Tuning a nanobody against a Methanocella DUF2551 protein

The target is a DUF2551 domain-containing protein from Methanocella, possibly just one domain of it: MDFVVNEITKRLYEYLATDVHGIRRVVLQAFVKMKSLTADTLHRMLRERGFCITLKQVTAMLGVIHSKLGILHAHKNSYDSRYEYSLKEKYEGIVRKALASI

The starting nanobody, numbered sequentially along the chain, is: EVQLVESGGGLVQPGGSLRLSCAASGRTDSIAVVGWFRQAPGKGRELVASIDTDIGFTYYPDSVEGRFTISRDNAKRMVYLQMNSLRAEDTAVYYCAAVSSSSRGGRYLYWGQGTQVTVSS

Computed backbone of the complex, before any changes:
């Protein structure tokens, strides 16, 4: 296992280990289940689960997951500047394993 | 490690307001969540507000929702609890506590010594 994958794995486990509010695990579970997600779609899903979270906070969370964990592809729609995020295939197994361990 | 020091407690009339402060020092870059807890005489310790350091997501139990506001100032390494519309049942010792990235199971491992809040006419 290369150094980059080991570092991302450590960060992922820390991210979930400190999930005091239970929101991070719901977000990662959504990425495992769905082909791609926007901030709007994820915001609606989280609000339905009872999280009092704003669209700005969801957008920030997606940015942190993308930049800090490095497990997402980000695709910017050229017409409306909206980002679509999807889980990188090589990290899907690691994310499933991390979610199962909590 | 992480050190937490509360301040701002005191005596206040019902309906009044008070702002508590929590100064963090040490390895503060490892703090993932800060929480405010309170313990009234003869009662267990209860969480009254928490905030994560990533996106600022906040949580409040129903007993304080709409009256208490947690906020943070990363530059000053401060977390605040604004308490409005105070009631006698808010009388307690208030503690600042932190979950760090080294915490197992999302536990609050670091605690301040507490600050007394008394709501009395």
């Amino acid at each position: 296992m290369d150094f980059v994958v080991n570092e991302i794995t450590k960060r992922l486990y820390e991210y979930l280990a400190t999930d005091v509010h239970g929101i991070r695990r719901v977000v990662l579970q959504a990425f495992v289940k769905m082909k791609s997600l926007t901030a709007d779609t994820l915001h609606r899903m989280l609000r339905e689960r009872g999280f009092c979270i704003t669209l700005k906070q969801v957008t920030a969370m997606l940015g942190v997951i993308h930049s800090k964990l490095g497990i997402l592809h980000a695709h910017k729609n050229s017409y409306d500047s909206r980002y679509e995020y999807s889980l990188k295939e090589k990290y899907e197994g690691i994310v499933r394993k991390a979610l199962a361990s909590i | 490690e992480v050190q937490l020091v509360e301040s701002g407690g005191g005596l206040v009339q019902p309906g009044g307001s008070l702002r508590l402060s929590c100064a963090a020092s040490g390895r503060t870059d490892s703090i993932a969540v800060v929480g405010w807890f309170r313990q009234a005489p003869g009662k267990g310790r209860e969480l009254v507000a928490s905030i994560d350091t990533d996106i600022g997501f906040t949580y409040y139990p129903d007993s304080v929702e709409g009256r208490f506001t947690i906020s943070r100032d990363n530059a000053k390494r401060m977390v605040y609890l604004q308490m409005n519309s105070l009631r006698a049942e808010d009388t307690a010792v208030y503690y600042c506590a932190a979950v760090s990235s080294s915490s197992r199971g999302g536990r609050y491992l670091y605690w301040g010594q507490g600050t007394q809040v008394t709501v009395s006419s």

Every structure and every effect on binding described here is a computed prediction, and none has been measured.

Step 1 makes the substitutions S50→G and G106→D, which together are expected to reduce affinity sharply. In the starting nanobody, S50 in CDR2 hydrogen-bonds to target H21, and G106 in CDR3 forms a backbone-to-backbone hydrogen bond with target A17. The variant has no reliable predicted pose. Glycine removes the serine hydroxyl, while aspartate may bring a charge too close to the hydrophobic target V20. Either could be responsible, and the starting design remains the parent sequence.

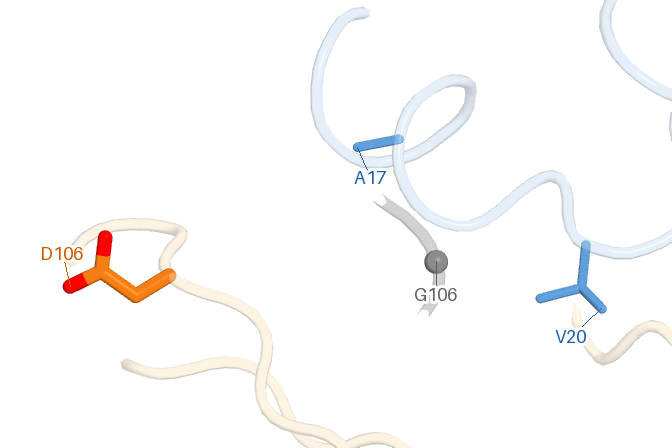
G106→D near target A17 and V20, with the variant overlaid on the earlier pose, the old side chain in gray, the new one in orange and target residues in blue. The close-ups each come from a single predicted structure, whose polar contacts are dashed; the text counts only contacts that most of the models share.

Step 2 introduces G56→L and G105→S, and predicted affinity rises. Binder position 56 in CDR2 keeps its backbone hydrogen bond to target Q57, and neighboring I55 gains one to the same residue. In CDR3, serine only grazes target A17, as glycine did. Since the new bond comes from the backbone, replacing a flexible glycine may help settle CDR2, although the two substitutions cannot be separated. Both enter the parent sequence.

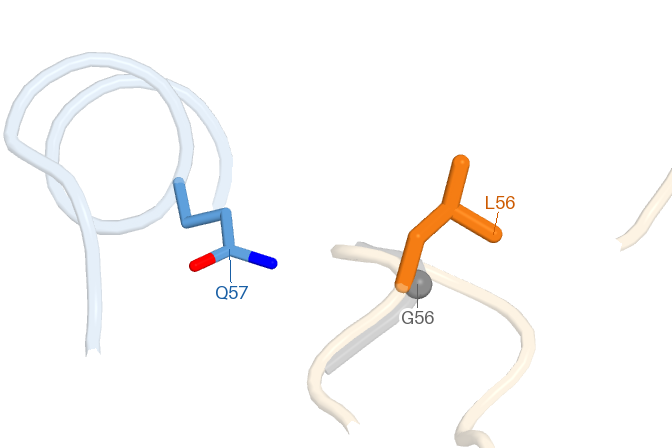
G56→L beside target Q57.

In step 3, A32→Y and D54→G are expected to weaken binding greatly. The parent's A32, in CDR1, rests against target T18, while its D54 forms a salt bridge with target R24 and touches V64. The variant cannot be placed with confidence. Glycine gives up the charge pairing altogether, and tyrosine may be too large for the space alanine occupied. The parent sequence is retained.

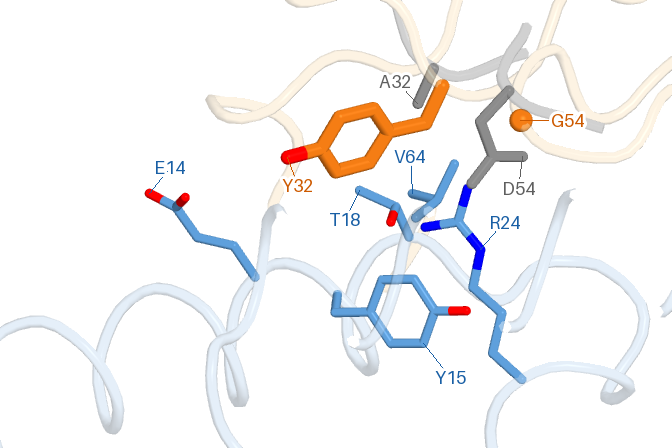
A32→Y and D54→G among target E14, Y15, T18, R24 and V64.

Step 4 pairs V33→P with S102→G, for a large expected loss of affinity. Binder V33 made a hydrophobic contact with target V20, and S102 brushed target E14, but neither replacement holds a consistent contact. Binder A32 also leaves target T18, and a new contact between binder F57 and target C52 does not compensate. Proline restricts the backbone and lacks an amide hydrogen, so it may distort this stretch of CDR1. Neither substitution is kept.

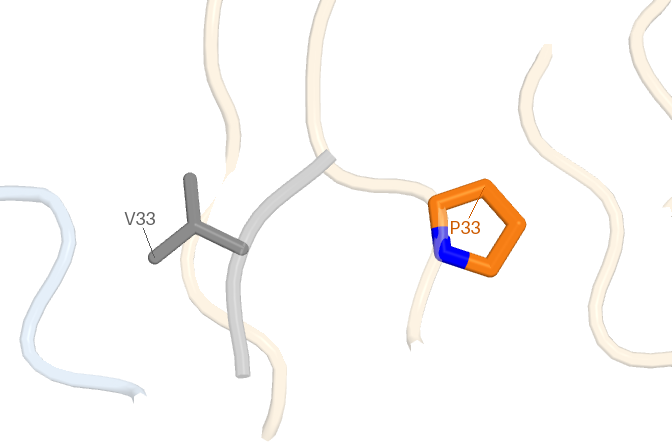
V33→P, with the old binder overlaid on the new pose and no target residue near enough to draw.

With S50→R and S101→N, step 5 is predicted to bind far more weakly than the parent sequence, which stays in place. No dependable pose emerges. Binder S101 had only glancing contact with target E14 and T18, so the more obvious suspect is the loss of the serine that bonds to target H21. Arginine can donate hydrogen bonds too, but its long chain is probably a poor match for a gap that serine spans.

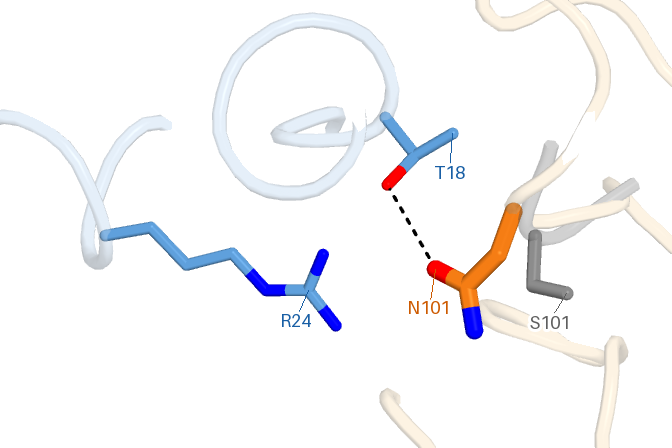
S101→N near target T18 and R24.

Step 6 tries I55→W and S103→L, and expected affinity falls steeply. Binder I55 lies against Q57, A60 and M61 on a target helix, besides making its backbone bond to Q57. S103 merely skims target E14, A17 and T18. The variant's position on the target is uncertain, perhaps because a broad, rigid tryptophan cannot sit where isoleucine does. The pair is dropped.

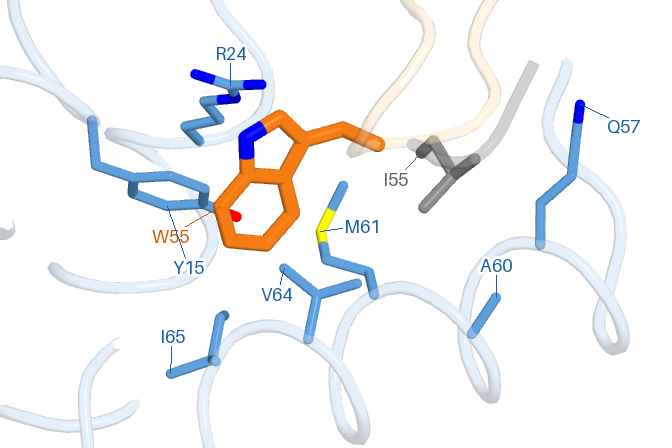
I55→W overlaid on the earlier pose, surrounded by target residues including Q57, A60, M61 and V64.

The substitutions in step 7, I55→M and S101→M, are also expected to reduce affinity greatly. Again there is no trustworthy pose, and the parent sequence stands. Methionine is hydrophobic and close to isoleucine in volume, but it is unbranched and more flexible. The patch at target A60 and M61 may therefore need isoleucine's particular shape, though the change at binder S101, on the edge of the interface, could also be to blame.

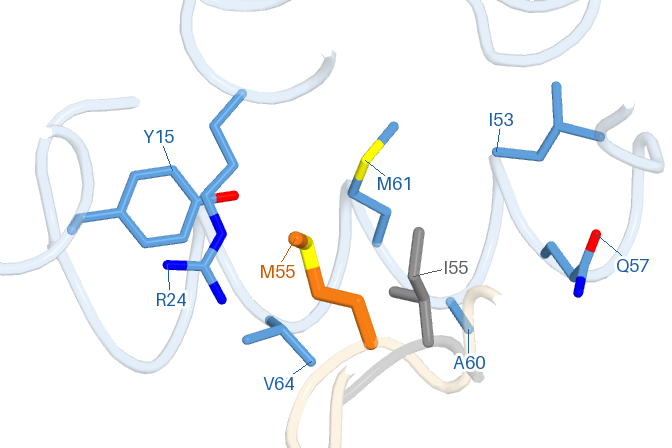
I55→M with target residues including Y15, Q57, A60, M61 and V64.

Step 8 combines A32→L and L56→I, giving much lower predicted affinity. Without a credible pose, the fate of the binder's contacts with target T18 and Q57 is unknown. Leucine, like tyrosine before it, may overfill position 32. Isoleucine branches closer to the backbone than leucine does, which could disturb the CDR2 conformation that presents hydrogen bonds to target Q57. Both are set aside.

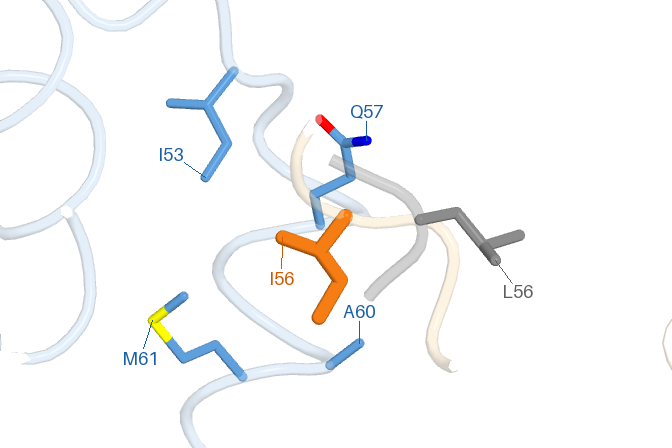
L56→I overlaid on the earlier pose, near target I53, Q57, A60 and M61.

In step 9, S50→V and I51→V bring a large predicted drop in affinity, and the parent sequence is unchanged. Binder I51 only just reached target H21, whereas S50 hydrogen-bonded to it. The variant has no convincing placement. Valine is fairly small but has no hydroxyl, and with glycine and arginine also appearing in much weaker predictions, a short polar side chain looks important at position 50. Each of those variants did carry a second substitution, however.

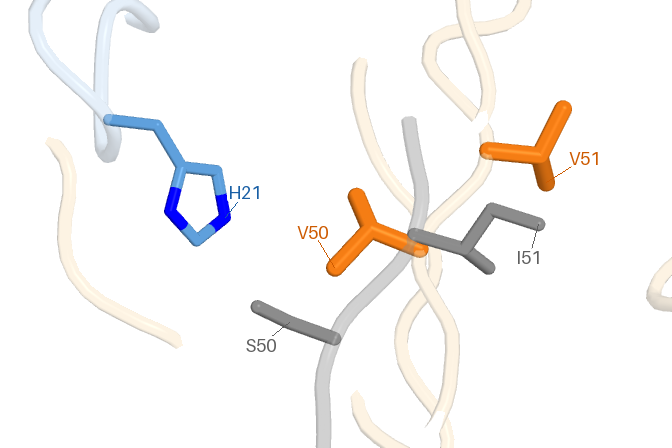
S50→V and I51→V beside target H21.

Step 10 changes CDR3 with S101→R and S105→F, and is expected to lower affinity severely. These serines made only faint contacts, S101 with target E14 and T18 and S105 with target A17, yet the variant has no well-defined pose. So little contact does not explain the result. Larger side chains might crowd the target helix or reshape the loop. Both serines stay.

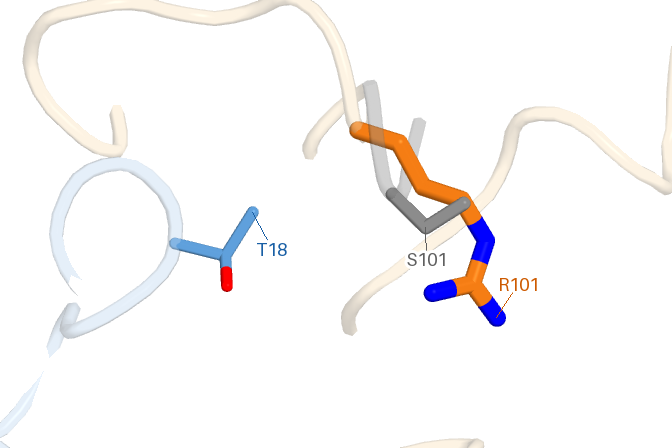
S101→R near target T18.

Step 11, with F57→L and G106→P, is expected to reduce affinity. Binder L57 still touches target H21, I23 and I53, as phenylalanine did, though without a flat aromatic face. Proline trades the backbone hydrogen bond with target A17 for slight contact with A17 and V20, and binder A32 loses hold of target T18. Either a looser fit at 57 or a constrained backbone at 106 could account for the decline, and neither substitution is carried forward.

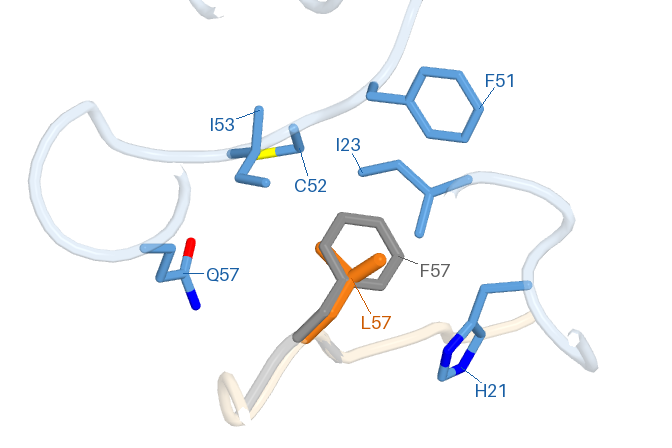
F57→L among target H21, I23, F51, C52, I53 and Q57.

Step 12 puts F57→I and G106→K at the same positions, and predicted affinity is far below the parent's. Binder I57 reaches target H21 and I23 but no longer I53, and binder I55 loses target A60. Lysine lies against target D19 and V20, with no salt bridge to the aspartate and no backbone bond to A17. Binder V33 picks up target H21, but that is not enough to keep the variant. Isoleucine seems too short to cover the surface the aromatic ring covered.

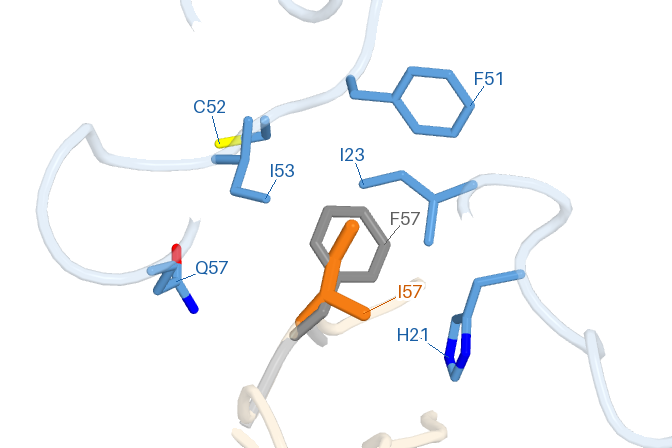
F57→I among target H21, I23, F51, C52, I53 and Q57.

R104→E and G106→L make up step 13, and the expected result is a major loss of affinity. In the parent sequence, R104 hovers at the edge of target Y13, E14 and A17, while G106 bonds to the A17 backbone. The variant cannot be positioned reliably. Reversing the charge at 104 plausibly sets up repulsion with target E14, and leucine may be too bulky at 106. The parent sequence is kept.

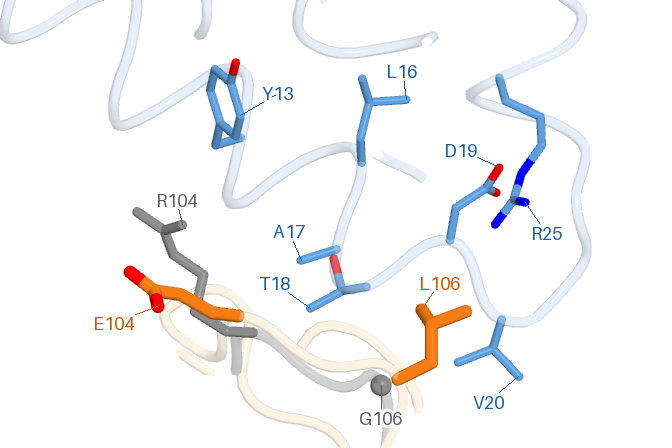
G106→L and R104→E with target residues including Y13, A17, T18, D19 and V20.

Step 14 brings in A32→V and F57→Y, which are expected to enhance affinity. Binder V32 keeps the contact with target T18, Y57 keeps those with target H21, I23 and I53, and binder V33 now reaches target H21 as well. Valine may add hydrophobic surface without the bulk of leucine or tyrosine at 32. At 57, tyrosine preserves the ring and adds a hydroxyl capable of hydrogen bonding. The credit is shared, and both join the parent sequence.

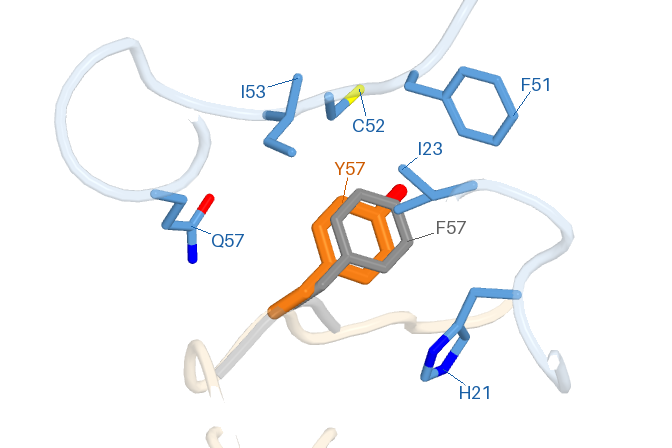
F57→Y among target H21, I23, F51, C52, I53 and Q57.

In step 15, Y57→I and S105→I are predicted to cut affinity drastically. Binder Y57 had covered target H21, I23 and I53, while S105 lightly touched target A17 and T18. No pose of the variant is dependable. The result fits the earlier signs that position 57 prefers an aromatic ring and that 105 tolerates large hydrophobic residues poorly, without distinguishing between them. The parent sequence carries on unaltered.

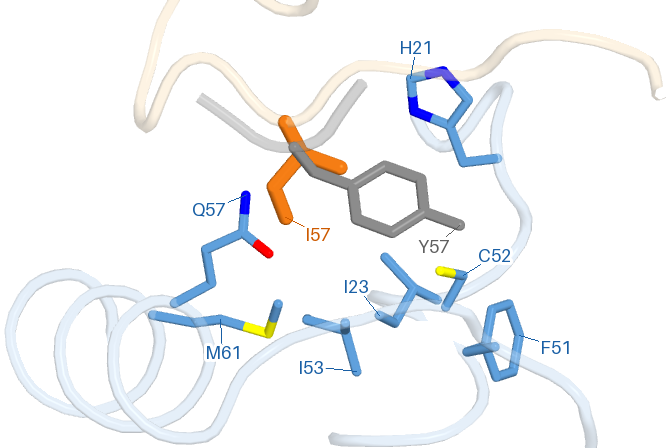
Y57→I near target residues including H21, I23, C52 and I53.

Step 16 makes Y59→L and G106→T, and expected affinity improves. Binder L59 in CDR2 settles against target H21, which tyrosine had only grazed. Threonine gives up the backbone bond to target A17 and instead nestles against target T18 and V20, so that bond is evidently dispensable. A small, uncharged side chain may suit this spot better than aspartate, proline, lysine or leucine, though the gain could also come from L59. Both substitutions are kept.

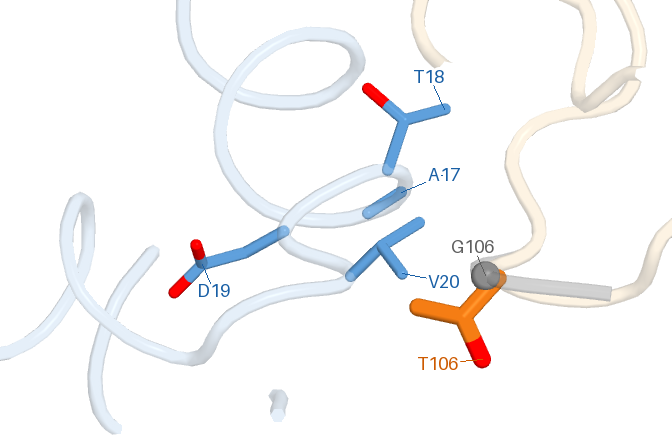
G106→T beside target A17, T18, D19 and V20.

That variant is the best of the run, with a confidently modelled interface and much higher predicted affinity than the start. It carries A32→V, G56→L, F57→Y, Y59→L, G105→S and G106→T. In its model, binder Y57 also touches target C52 and hydrogen-bonds to its backbone, while binder R104 lies along target Y13 and E14 and forms a salt bridge with E14.

Its sequence is: EVQLVESGGGLVQPGGSLRLSCAASGRTDSIVVVGWFRQAPGKGRELVASIDTDILYTLYPDSVEGRFTISRDNAKRMVYLQMNSLRAEDTAVYYCAAVSSSSRSTRYLYWGQGTQVTVSS

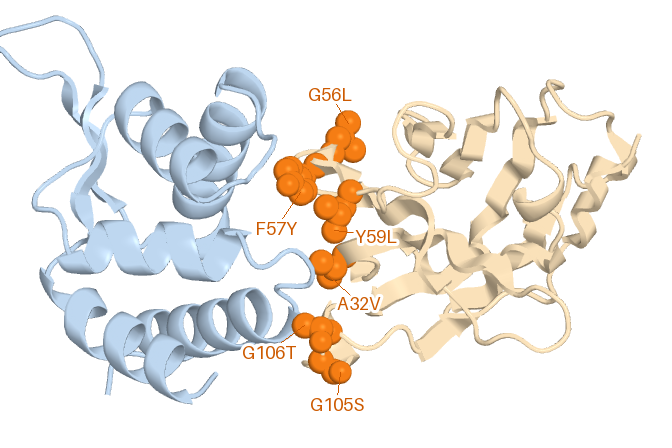
The final complex, with the target in pale blue, the binder in pale orange and side chains that differ from the start as orange spheres.

The predictions favor a binder that closely surrounds the target's V20 and H21 loop. That means compact hydrophobic residues at binder 33 and 99 against V20, serine at 50 to hydrogen-bond with H21, and leucine at 59 alongside it. Valine at 32 and threonine at 106 suit neighboring target T18. Binder 57 does best with an aromatic ring across target H21, I23, C52 and I53, with tyrosine in the top design. Isoleucine at 55 fits target Q57, A60 and M61, and leucine at 56 presents its backbone to Q57. Aspartate at 54 and arginine at 104 complement the charges of target R24 and E14.

The predictions disfavor losing the hydroxyl at binder 50, the ring at 57 or either charge pairing, along with proline at 33 or 106, bulk at 32 and larger side chains in place of the CDR3 serines. Because every substitution was tested with a partner, these preferences are inferences, best supported where several variants agree.